Biochemist: Which surface of Vps25, the vacuolar protein-sorting-associated protein 25 of Dictyostelium discoideum, does this antibody Fv cover?

The target sequence is: MSNQVFQFPPYYHKEPFFTIQPILNTRKKQFQMWQDLILQYCRYYKIYELDINESIKSNSVLFNNEKINRKLSREALKSIIDDIIENGFAEWVDKEKEKEKEKDKDNNNNNRVLIMWRKPDEWASLIYKWVADCGLLNTVLTVWEIQNGDDSKKQEFHQLNTTILMKSLKVLEKQSKCQTFSQDENVGVKFFSI

The starting Fv is: VH: QVQLQESGPGLVKPSETLSLTCTVSGGSISMSHWTWIRQPPGKGLEWIGYIYYKGETEYNPSLKSRATISVDTSKNQFSLKLSSVTAADTAVYYCAREEIYYNPYNMSDAFDIWGQGTLVTVSS VL: AIQMTQSPSSLSASVGDRVTITCRASQGIRNYLGWYQQKPGKAPKLLIYAASSLQSGVPSRFAGRGSGTDFTLTISSLQPEDFATYYCLQDYNYPWTFGQGTKVEIK

Predicted complex (target, then binder):
């Protein structure tokens, strides 16, 4: 049926939506609407990362509306992504690798972006509730079991991006609700009672 | 088709919090910007601020320290709280939908649907 | 904040008259201006958006003109239902601000 693809909102079909609006007032609303669209689209297809250069090169349907011959410029997309990052719903990938490579000047670091259509603290709450509901407190789980195990198949975090999952476990560690540890190239986690 | 209705106490004591709710019917609160506007008796209109259905807000700087606009999409409602009120806050309070209009080059805004308004009197 | 100044503050007119109301912005606002009609005891009603675009369902006797700082609302042949107070609103920059209003009364 035709309903197996993401349904774009009406404003996606409005020509000026693809052009950065010159008035700050209007641009703020335009960026709110782009953030909403990007997060909904990524949630629908379970996309956790976007590559800006590849999105532009491939004419991704998210940023290129062929029906009206409009697409975001690279500069517009970059500006929208920067705003989403400032709002806490995205971040540049490889920040930790960037710190290790600070002396490498040919790095293309501002291209891949992690999309957090649900923030790590919200994922943390869902994971902790599931662990408690399943009677798994005070036992050890692997990160793989949380992401891919049979017991998590019906949970929203099933097949969650590993970077986001680790961020979510760090939120719980700061709350003293779990502790992570390495085990033969795997990451284990023990969840505690409050 | 879309209709807006304000509700809340008509009388509030000074220093207390004014609290109003706007109920959206005949349509969804989703995908839109929702606004509070007030009018003191016999005077002009003052924009208070808006909320986008996802929770983002903008406020008139004159009221920002005291005003909070919130949205409850499950109830199809948005609300205004105004703290530490004085007699100067006596006004008819309107909720309104902001509609975005498009031409080939620009997006522009207008309030196409308004509630009936509710008078709030601040008196001891 | 951008100040919006309307003139006149009030006017008296007869049915059939051509009426012109002006609105001046304290700085350039391009075409980011709307016109609203308010009858006593009622909420405002949108007439014109983007300075000159007529809202659906509004009679064609209403016309908006202007850009930059100077704007006009014209009613080409005043009808009995047009006796009201008229407000301009700039949607150029926050805070959005209304003019003080122009009351149109029957002569």
């Amino acid at each position: 049926m035709s309903n197996q693809v993401f349904q774009f909102p009406p404003y996606y079909h409005k020509e000026p939506f693809f052009t950065i609006q010159p008035i700050l007032n209007t641009r703020k609303k335009q960026f709110q609407m782009w953030q909403d669209l990007i997060l909904q689209y990524c949630r629908y297809y379970k996309i956790y990362e976007l590559d800006i250069n590849e999105s532009i090169k491939s004419n991704s349907v998210l940023f290129n509306n062929e029906k009206i011959n409009r697409k975001l410029s690279r500069e517009a997309l970059k500006s929208i992504i920067d705003d989403i990052i400032e709002n806490g719903f995205a971040e540049w990938v490889d920040k930790e690798k960037e710190k290790e490579k600070e002396k490498d000047k040919d790095n293309n670091n501002n291209n891949r972006v992690l999309i957090m259509w649900r923030k790590p603290d919200e994922w943390a709450s869902l994971i902790y509730k599931w662990v408690a509901d399943c009677g798994l407190l005070n036992t050890v789980l692997t990160v793989w079991e949380i992401q891919n195990g049979d017991d998590s198949k019906k949970q929203e975090f099933h097949q969650l991006n590993t970077t986001i999952l680790m961020k979510s476990l760090k939120v719980l560690e700061k709350q003293s609700k779990c502790q992570t540890f390495s085990q033969d190239e795997n990451v284990g986690v023990k969840f505690f009672s409050i | 088709q879309v209709q807006l209705q304000e509700s809340g106490p008509g009388l509030v004591k000074p220093s207390e919090t004014l609290s109003l709710t706007c109920t959206v019917s005949g349509g969804s609160i989703s995908m839109s910007h929702w606004t509070w506007i007030r009018q003191p008796p016999g005077k002009g209109l003052e924009w208070i601020g808006y909320i986008y259905y996802k929770g983002e807000t903008e406020y008139n700087p004159s009221l920002k320290s005291r005003a909070t606009i919130s949205v409850d999409t499950s109830k199809n409602q948005f609300s205004l709280k105004l703290s530490s009120v004085t007699a100067a806050d006596t006004a008819v309070y309107y909720c309104a939908r902001e509609e975005i209009y498009y031409n080939p080059y620009n997006m522009s805004d207008a309030f196409d649907i308004w509630g009936q308004g509710t008078l709030v009197t601040v008196s001891s | 904040a951008i100040q919006m100044t309307q003139s006149p503050s009030s006017l008296s007119a007869s049915v059939g008259d051509r009426v012109t109301i002006t609105c001046r912005a304290s700085q350039g606002i391009r075409n980011y201006l709307g016109w609203y009609q308010q009858k006593p005891g009622k909420a405002p009603k949108l007439l014109i958006y983007a300075a000159s675009s007529l809202q659906s369902g509004v009679p064609s006797r209403f016309a908006g003109r202007g850009s930059g700082t100077d704007f006009t609302l014209t009613i080409s042949s005043l009808q009995p239902e047009d006796f009201a107070t008229y407000y301009c609103l700039q949607d150029y920059n926050y805070p959005w601000t209304f003019g003080q209003g122009t009351k149109v009364e029957i002569k």

Structural biologist: A mostly helical patch. Numbering sequentially along each chain, the heavy chain covers target K28, K29, Q32, M33, D36 and Q40 and reaches across to P9, P16 and Q21. The light chain meets target I23, N25 and K29. Every structure and outcome here is computed rather than measured.

Biochemist: Could heavy-chain S32T weaken the interaction?

Structural biologist: Unlikely; predicted binding stays similar. Neither serine nor threonine makes a lasting target contact at this CDR-H1 position. Threonine keeps the hydroxyl, and its extra methyl seems to be tolerated. The starting design remains the incumbent, our best so far.

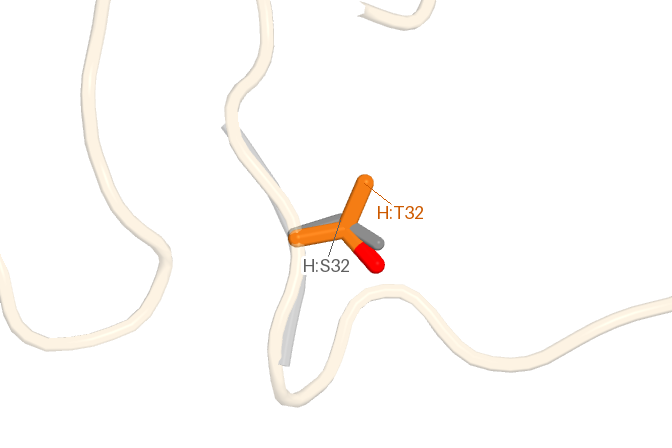
Heavy-chain S32T is shown with the old side chain gray and the new one orange, while target residues, blue in these close-ups, are too distant to appear. The close-ups each come from a single predicted structure, whose polar contacts are dashed; some don't hold up in repeat predictions, and the text doesn't count them.

Biochemist: Imagine the incumbent with only heavy-chain S32A. How would its affinity compare?

Structural biologist: It is predicted to be far lower. The serine has no stable target contact to lose, and the alanine variant cannot be placed reliably on the target, so contacts don't explain it. Perhaps the loop needs more support than a methyl group gives.

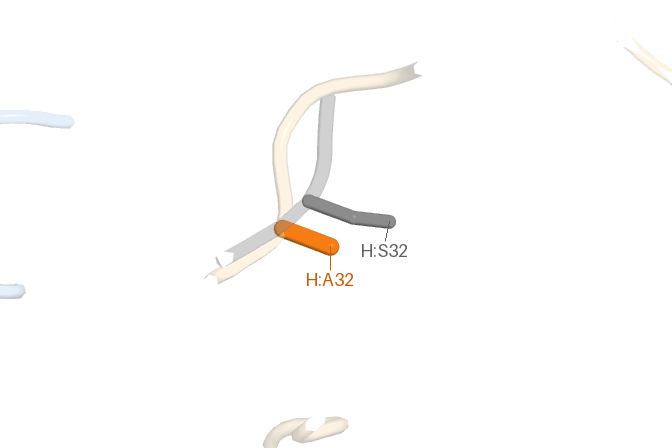
Heavy-chain S32A is shown, with no target residue near enough to draw.

Biochemist: Is light-chain Y94Q a stronger or weaker binder than the incumbent?

Structural biologist: Neither; it is modelled about on par. The CDR-L3 tyrosine rests against target N25, and glutamine keeps that contact while adding a backbone hydrogen bond to it. Elsewhere, heavy-chain E56 gains a hydrogen bond to target Q35, but heavy-chain M107 leaves target M33. The ring looks dispensable, though the change is not kept.

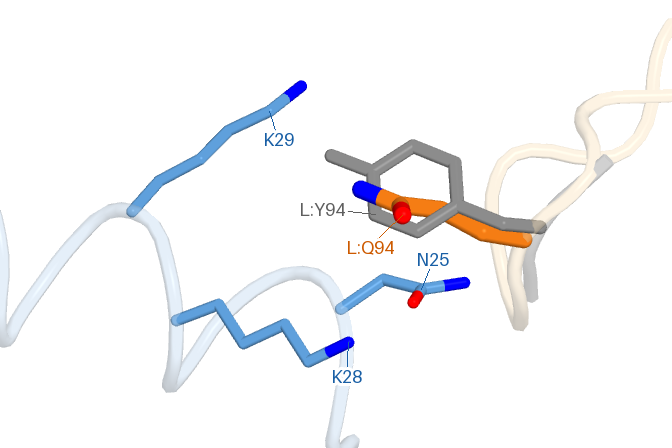
Light-chain Y94Q is shown with target N25, K28 and K29.

Biochemist: Does heavy-chain S32M push affinity up or down?

Structural biologist: Up, by prediction, and this becomes the incumbent. Like serine, methionine makes no persistent target contact, so the benefit is presumably indirect. With alanine much worse and threonine neutral, a longer side chain may fill space around CDR-H1 and steady the loop.

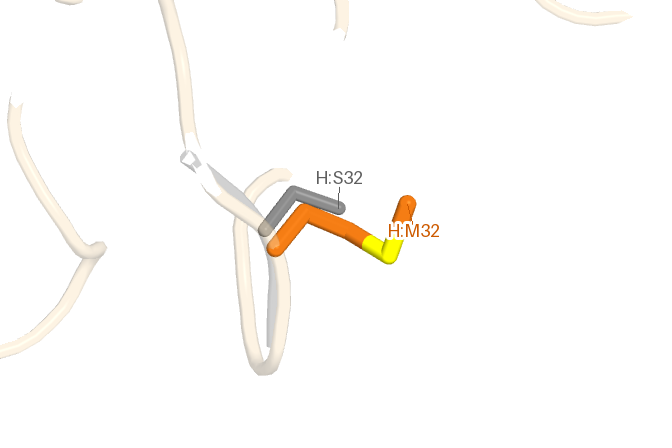
Heavy-chain S32M is shown, with no target residue within drawing range.

Biochemist: Could heavy-chain K54E weaken the interaction?

Structural biologist: Yes, it is expected to weaken it greatly. This CDR-H2 lysine lies against target D36. The glutamate variant has no trustworthy bound structure, but replacing a positive charge with a negative one beside an aspartate plausibly causes repulsion. Lysine stays.

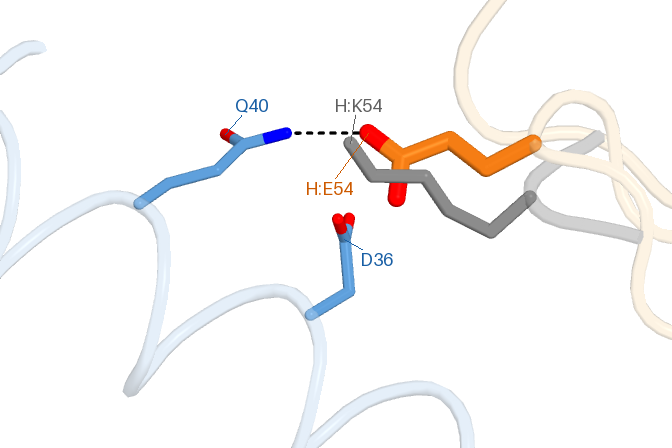
Heavy-chain K54E is shown with target D36 and Q40.

Biochemist: Suppose this round's only change is heavy-chain N106D. How does affinity compare?

Structural biologist: Computed affinity is lower, so we keep asparagine. In CDR-H3 it only grazes target P16 and Q21, whereas aspartate sits against target P22. New contacts appear, including a salt bridge from heavy-chain E99 to target K14. However, heavy-chain H33 loses its hydrogen bond to target Q32, and heavy-chain Y52 and Y53 lose packing against target Q32 and D36, respectively. I infer that the hold on that helix matters more than the additions.

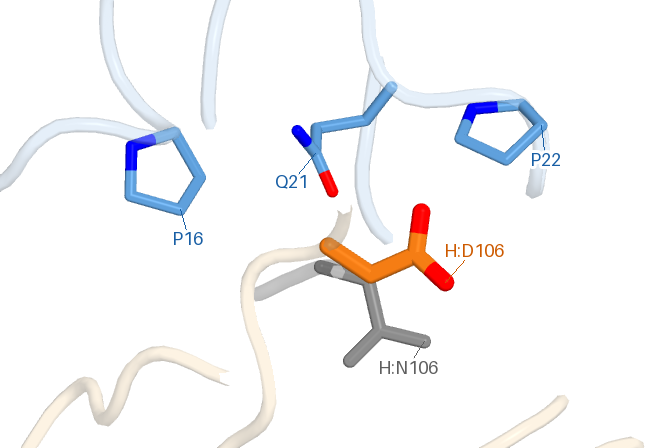
Heavy-chain N106D is shown with target P16, Q21 and P22.

Biochemist: Is heavy-chain Y52H stronger or weaker than the incumbent?

Structural biologist: Far weaker in the prediction. This CDR-H2 tyrosine presses against target Q32 and hydrogen-bonds to target D36. Histidine merely brushes the glutamine and is probably too short to reach the aspartate. Heavy-chain M31, H33 and Y50 also lose contacts with target P9, Q32 and K29, respectively, suggesting that the tyrosine helps seat its neighbours. It stays.

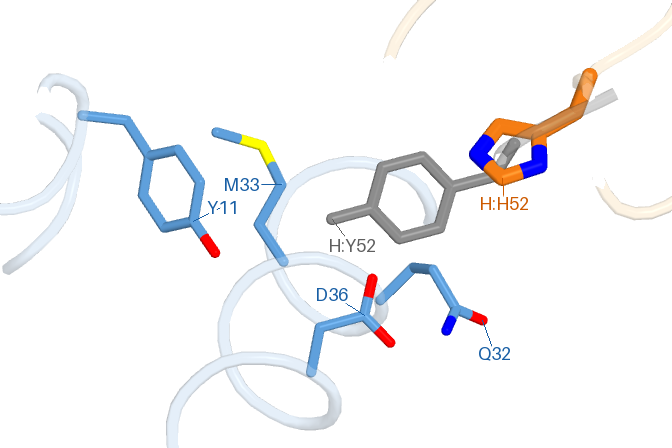
Heavy-chain Y52H is shown with target Y11, Q32, M33 and D36.

Biochemist: Which way does light-chain Y32V move affinity?

Structural biologist: Predicted affinity goes up, and the change joins heavy-chain S32M in the incumbent. Both tyrosine and valine at this CDR-L1 position lie against target I23, so the contacts alone don't account for the gain. A compact aliphatic side chain may simply fit against isoleucine better than a bulky phenol.

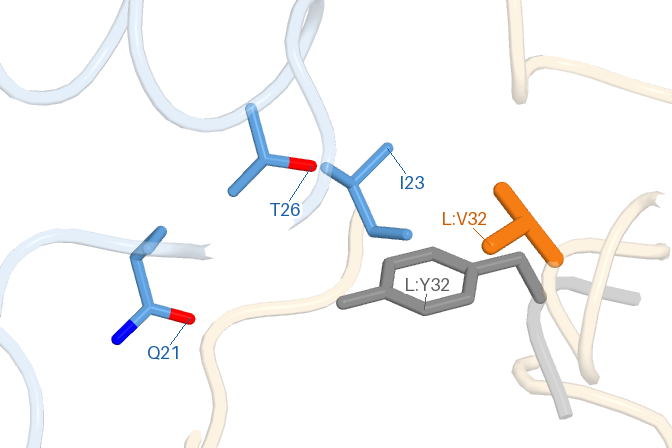
Light-chain Y32V is shown with target Q21, I23 and T26.

Biochemist: Could heavy-chain M31W + heavy-chain M107Q weaken the interaction?

Structural biologist: Unlikely; modelled binding is similar, and neither change is carried forward. In CDR-H1, methionine touches target P9 and Y11, and the broad tryptophan adds target F6, P10, D36, L37 and Q40. In CDR-H3, glutamine retains target Q21 and T26, including the backbone hydrogen bond to the former, but gives up target P16, Q30 and M33. Heavy-chain H33 and Y50 also lose their hydrogen bonds to target Q32. Gains may offset losses, but I cannot judge either change separately.

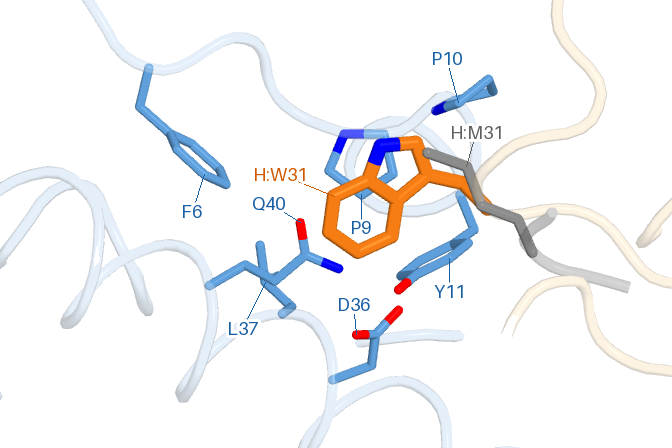
Heavy-chain M31W is shown with target F6, P9, P10, Y11, D36, L37 and Q40.

Biochemist: Picture the incumbent with just heavy-chain P104H. What happens to affinity?

Structural biologist: It is predicted to be roughly unchanged, so proline stays. This CDR-H3 proline skims target E15, P16 and R70, while histidine hydrogen-bonds to target E15 and R70. Such bonds may do little more than replace bonds to water. Contacts also shift elsewhere: the light chain rearranges its bonds to target N25, and heavy-chain Y52 loses touch with target M33.

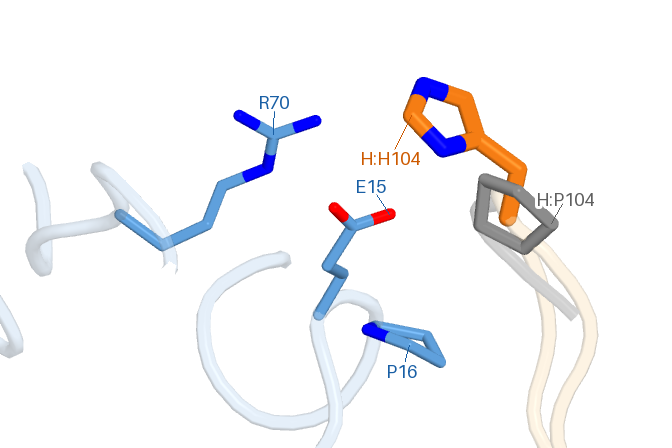
Heavy-chain P104H is shown with target E15, P16 and R70.

Biochemist: Is heavy-chain M107N + light-chain R30Q a stronger or weaker binder?

Structural biologist: Much weaker, as computed, so both are dropped. Heavy-chain M107 nestles among target P16, Q21, T26, Q30 and M33, and light-chain R30 in CDR-L1 leans on target I23. The variant has no dependable placement to compare. A short, polar asparagine may fill the methionine's partly hydrophobic site poorly, but either change, or both, could be responsible.

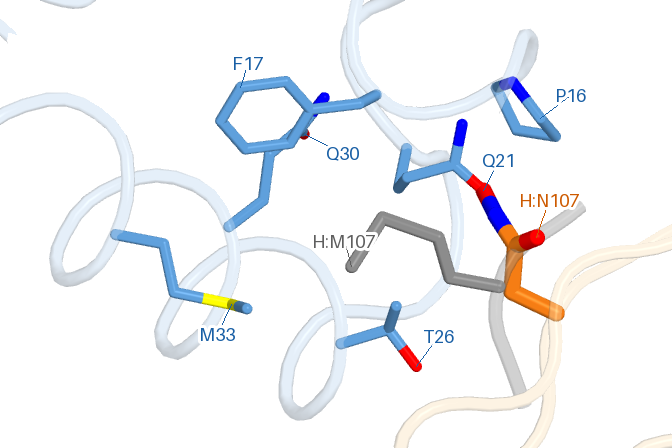
Heavy-chain M107N is shown with target P16, F17, Q21, T26, Q30 and M33.

Biochemist: In your view, does heavy-chain N103V raise or lower affinity?

Structural biologist: It lowers predicted affinity, and the incumbent stands. Both residues make only glancing contact with target P16. Despite some gains in CDR-H2, heavy-chain M107 loses target P16 and T26, and light-chain Y92 loses a backbone hydrogen bond to target N25. The branched valine may favor a CDR-H3 shape that positions the methionine less well.

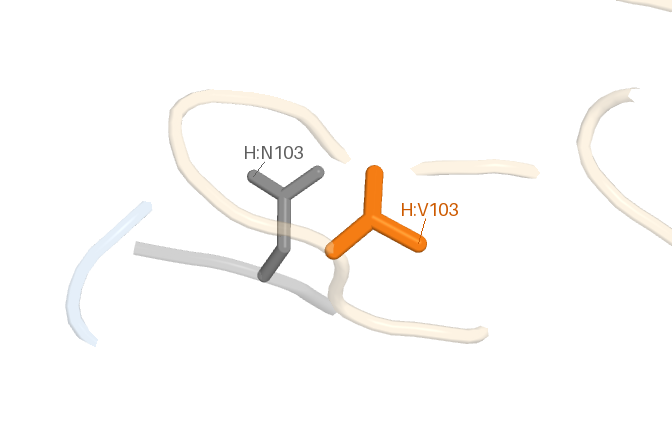
Heavy-chain N103V is shown, with no target residue close enough to include.

Biochemist: Could heavy-chain P104Y weaken the interaction?

Structural biologist: Probably not; binding is expected to stay similar. Where proline hardly reaches the target, tyrosine lies against target E15 and R70 and hydrogen-bonds to the arginine. As in the histidine round, extra contact here brings no clear advantage, so proline remains.

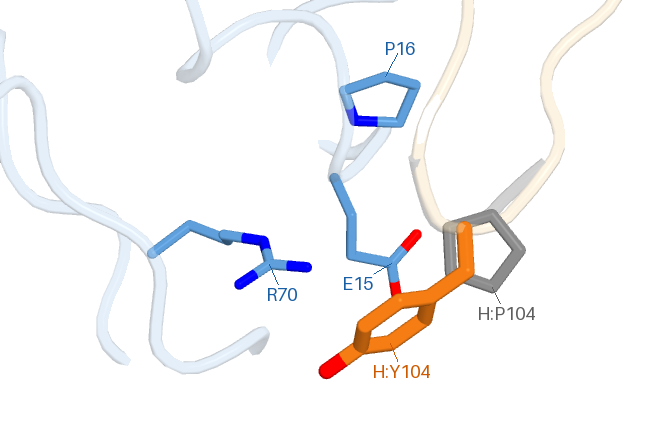
Heavy-chain P104Y is shown with target E15, P16 and R70.

Biochemist: Imagine a version differing only by light-chain W96N. How would its affinity compare?

Structural biologist: It is predicted to be higher, making this the incumbent. The CDR-L3 tryptophan rests against target K29, whereas asparagine hydrogen-bonds to target N25. Light-chain D91 gains a hydrogen bond to target N25 and a salt bridge with target K29, and heavy-chain E56 bonds to target N87. Against that, heavy-chain M107 loses target T26, and light-chain Y92 loses its backbone bond to target N25. Removing the bulky ring may let polar partners close around the target's asparagine and lysine.

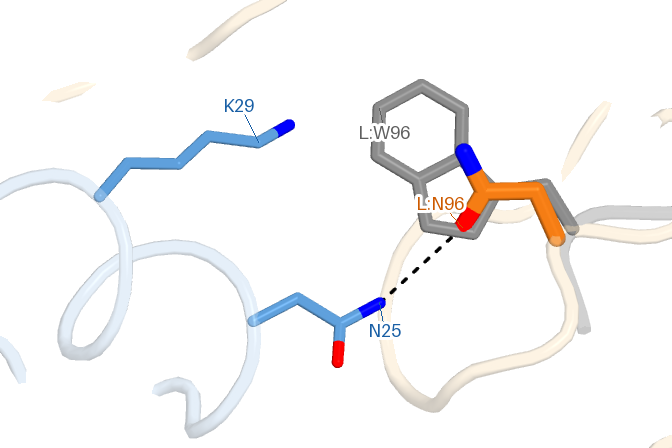
Light-chain W96N is shown with target N25 and K29.

Biochemist: Which design comes out best overall?

Structural biologist: The one carrying heavy-chain S32M + light-chain Y32V + light-chain W96N. It is predicted to bind far better than the start, with a confidently modelled interface.

Its sequence is: VH: QVQLQESGPGLVKPSETLSLTCTVSGGSISMMHWTWIRQPPGKGLEWIGYIYYKGETEYNPSLKSRATISVDTSKNQFSLKLSSVTAADTAVYYCAREEIYYNPYNMSDAFDIWGQGTLVTVSS VL: AIQMTQSPSSLSASVGDRVTITCRASQGIRNVLGWYQQKPGKAPKLLIYAASSLQSGVPSRFAGRGSGTDFTLTISSLQPEDFATYYCLQDYNYPNTFGQGTKVEIK

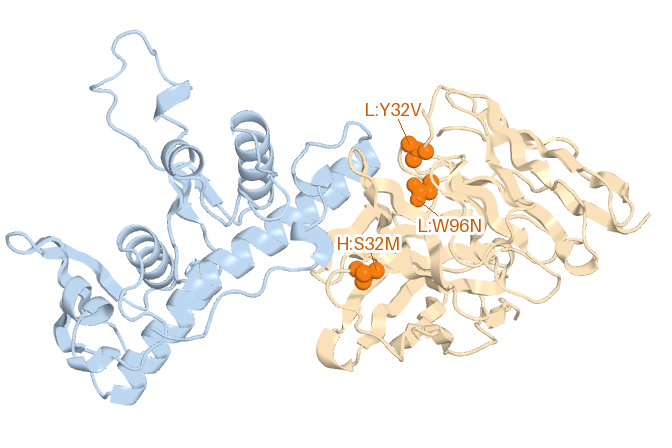
The whole final complex is shown with the target pale blue, the binder pale orange and the side chains that differ from the start as orange spheres.

Biochemist: So what does this target want from a binder?

Structural biologist: The predictions favor aromatic, hydrogen-bonding side chains along target Q32, D36 and Q40, supplied by heavy-chain H33, Y50, Y52 and Y53, with heavy-chain K54 beside the aspartate. They favor acids around the target's lysines: heavy-chain E58 for target K28, and heavy-chain E98 and D109 plus light-chain D91 for target K29. Heavy-chain I100, Y102 and M107 provide packing around target P16 and M33.

They also prefer a compact hydrophobe at light-chain 32 against target I23, a small amide at light-chain 96 beside target N25, and methionine at heavy-chain 32, apparently as loop support.

They disfavor heavy-chain S32A, Y52H, K54E, N103V and N106D, as well as heavy-chain M107N + light-chain R30Q together. Extra contacts to target E15 and R70 earn little, and no variant that loosens the hold on target Q32 is predicted to come out ahead.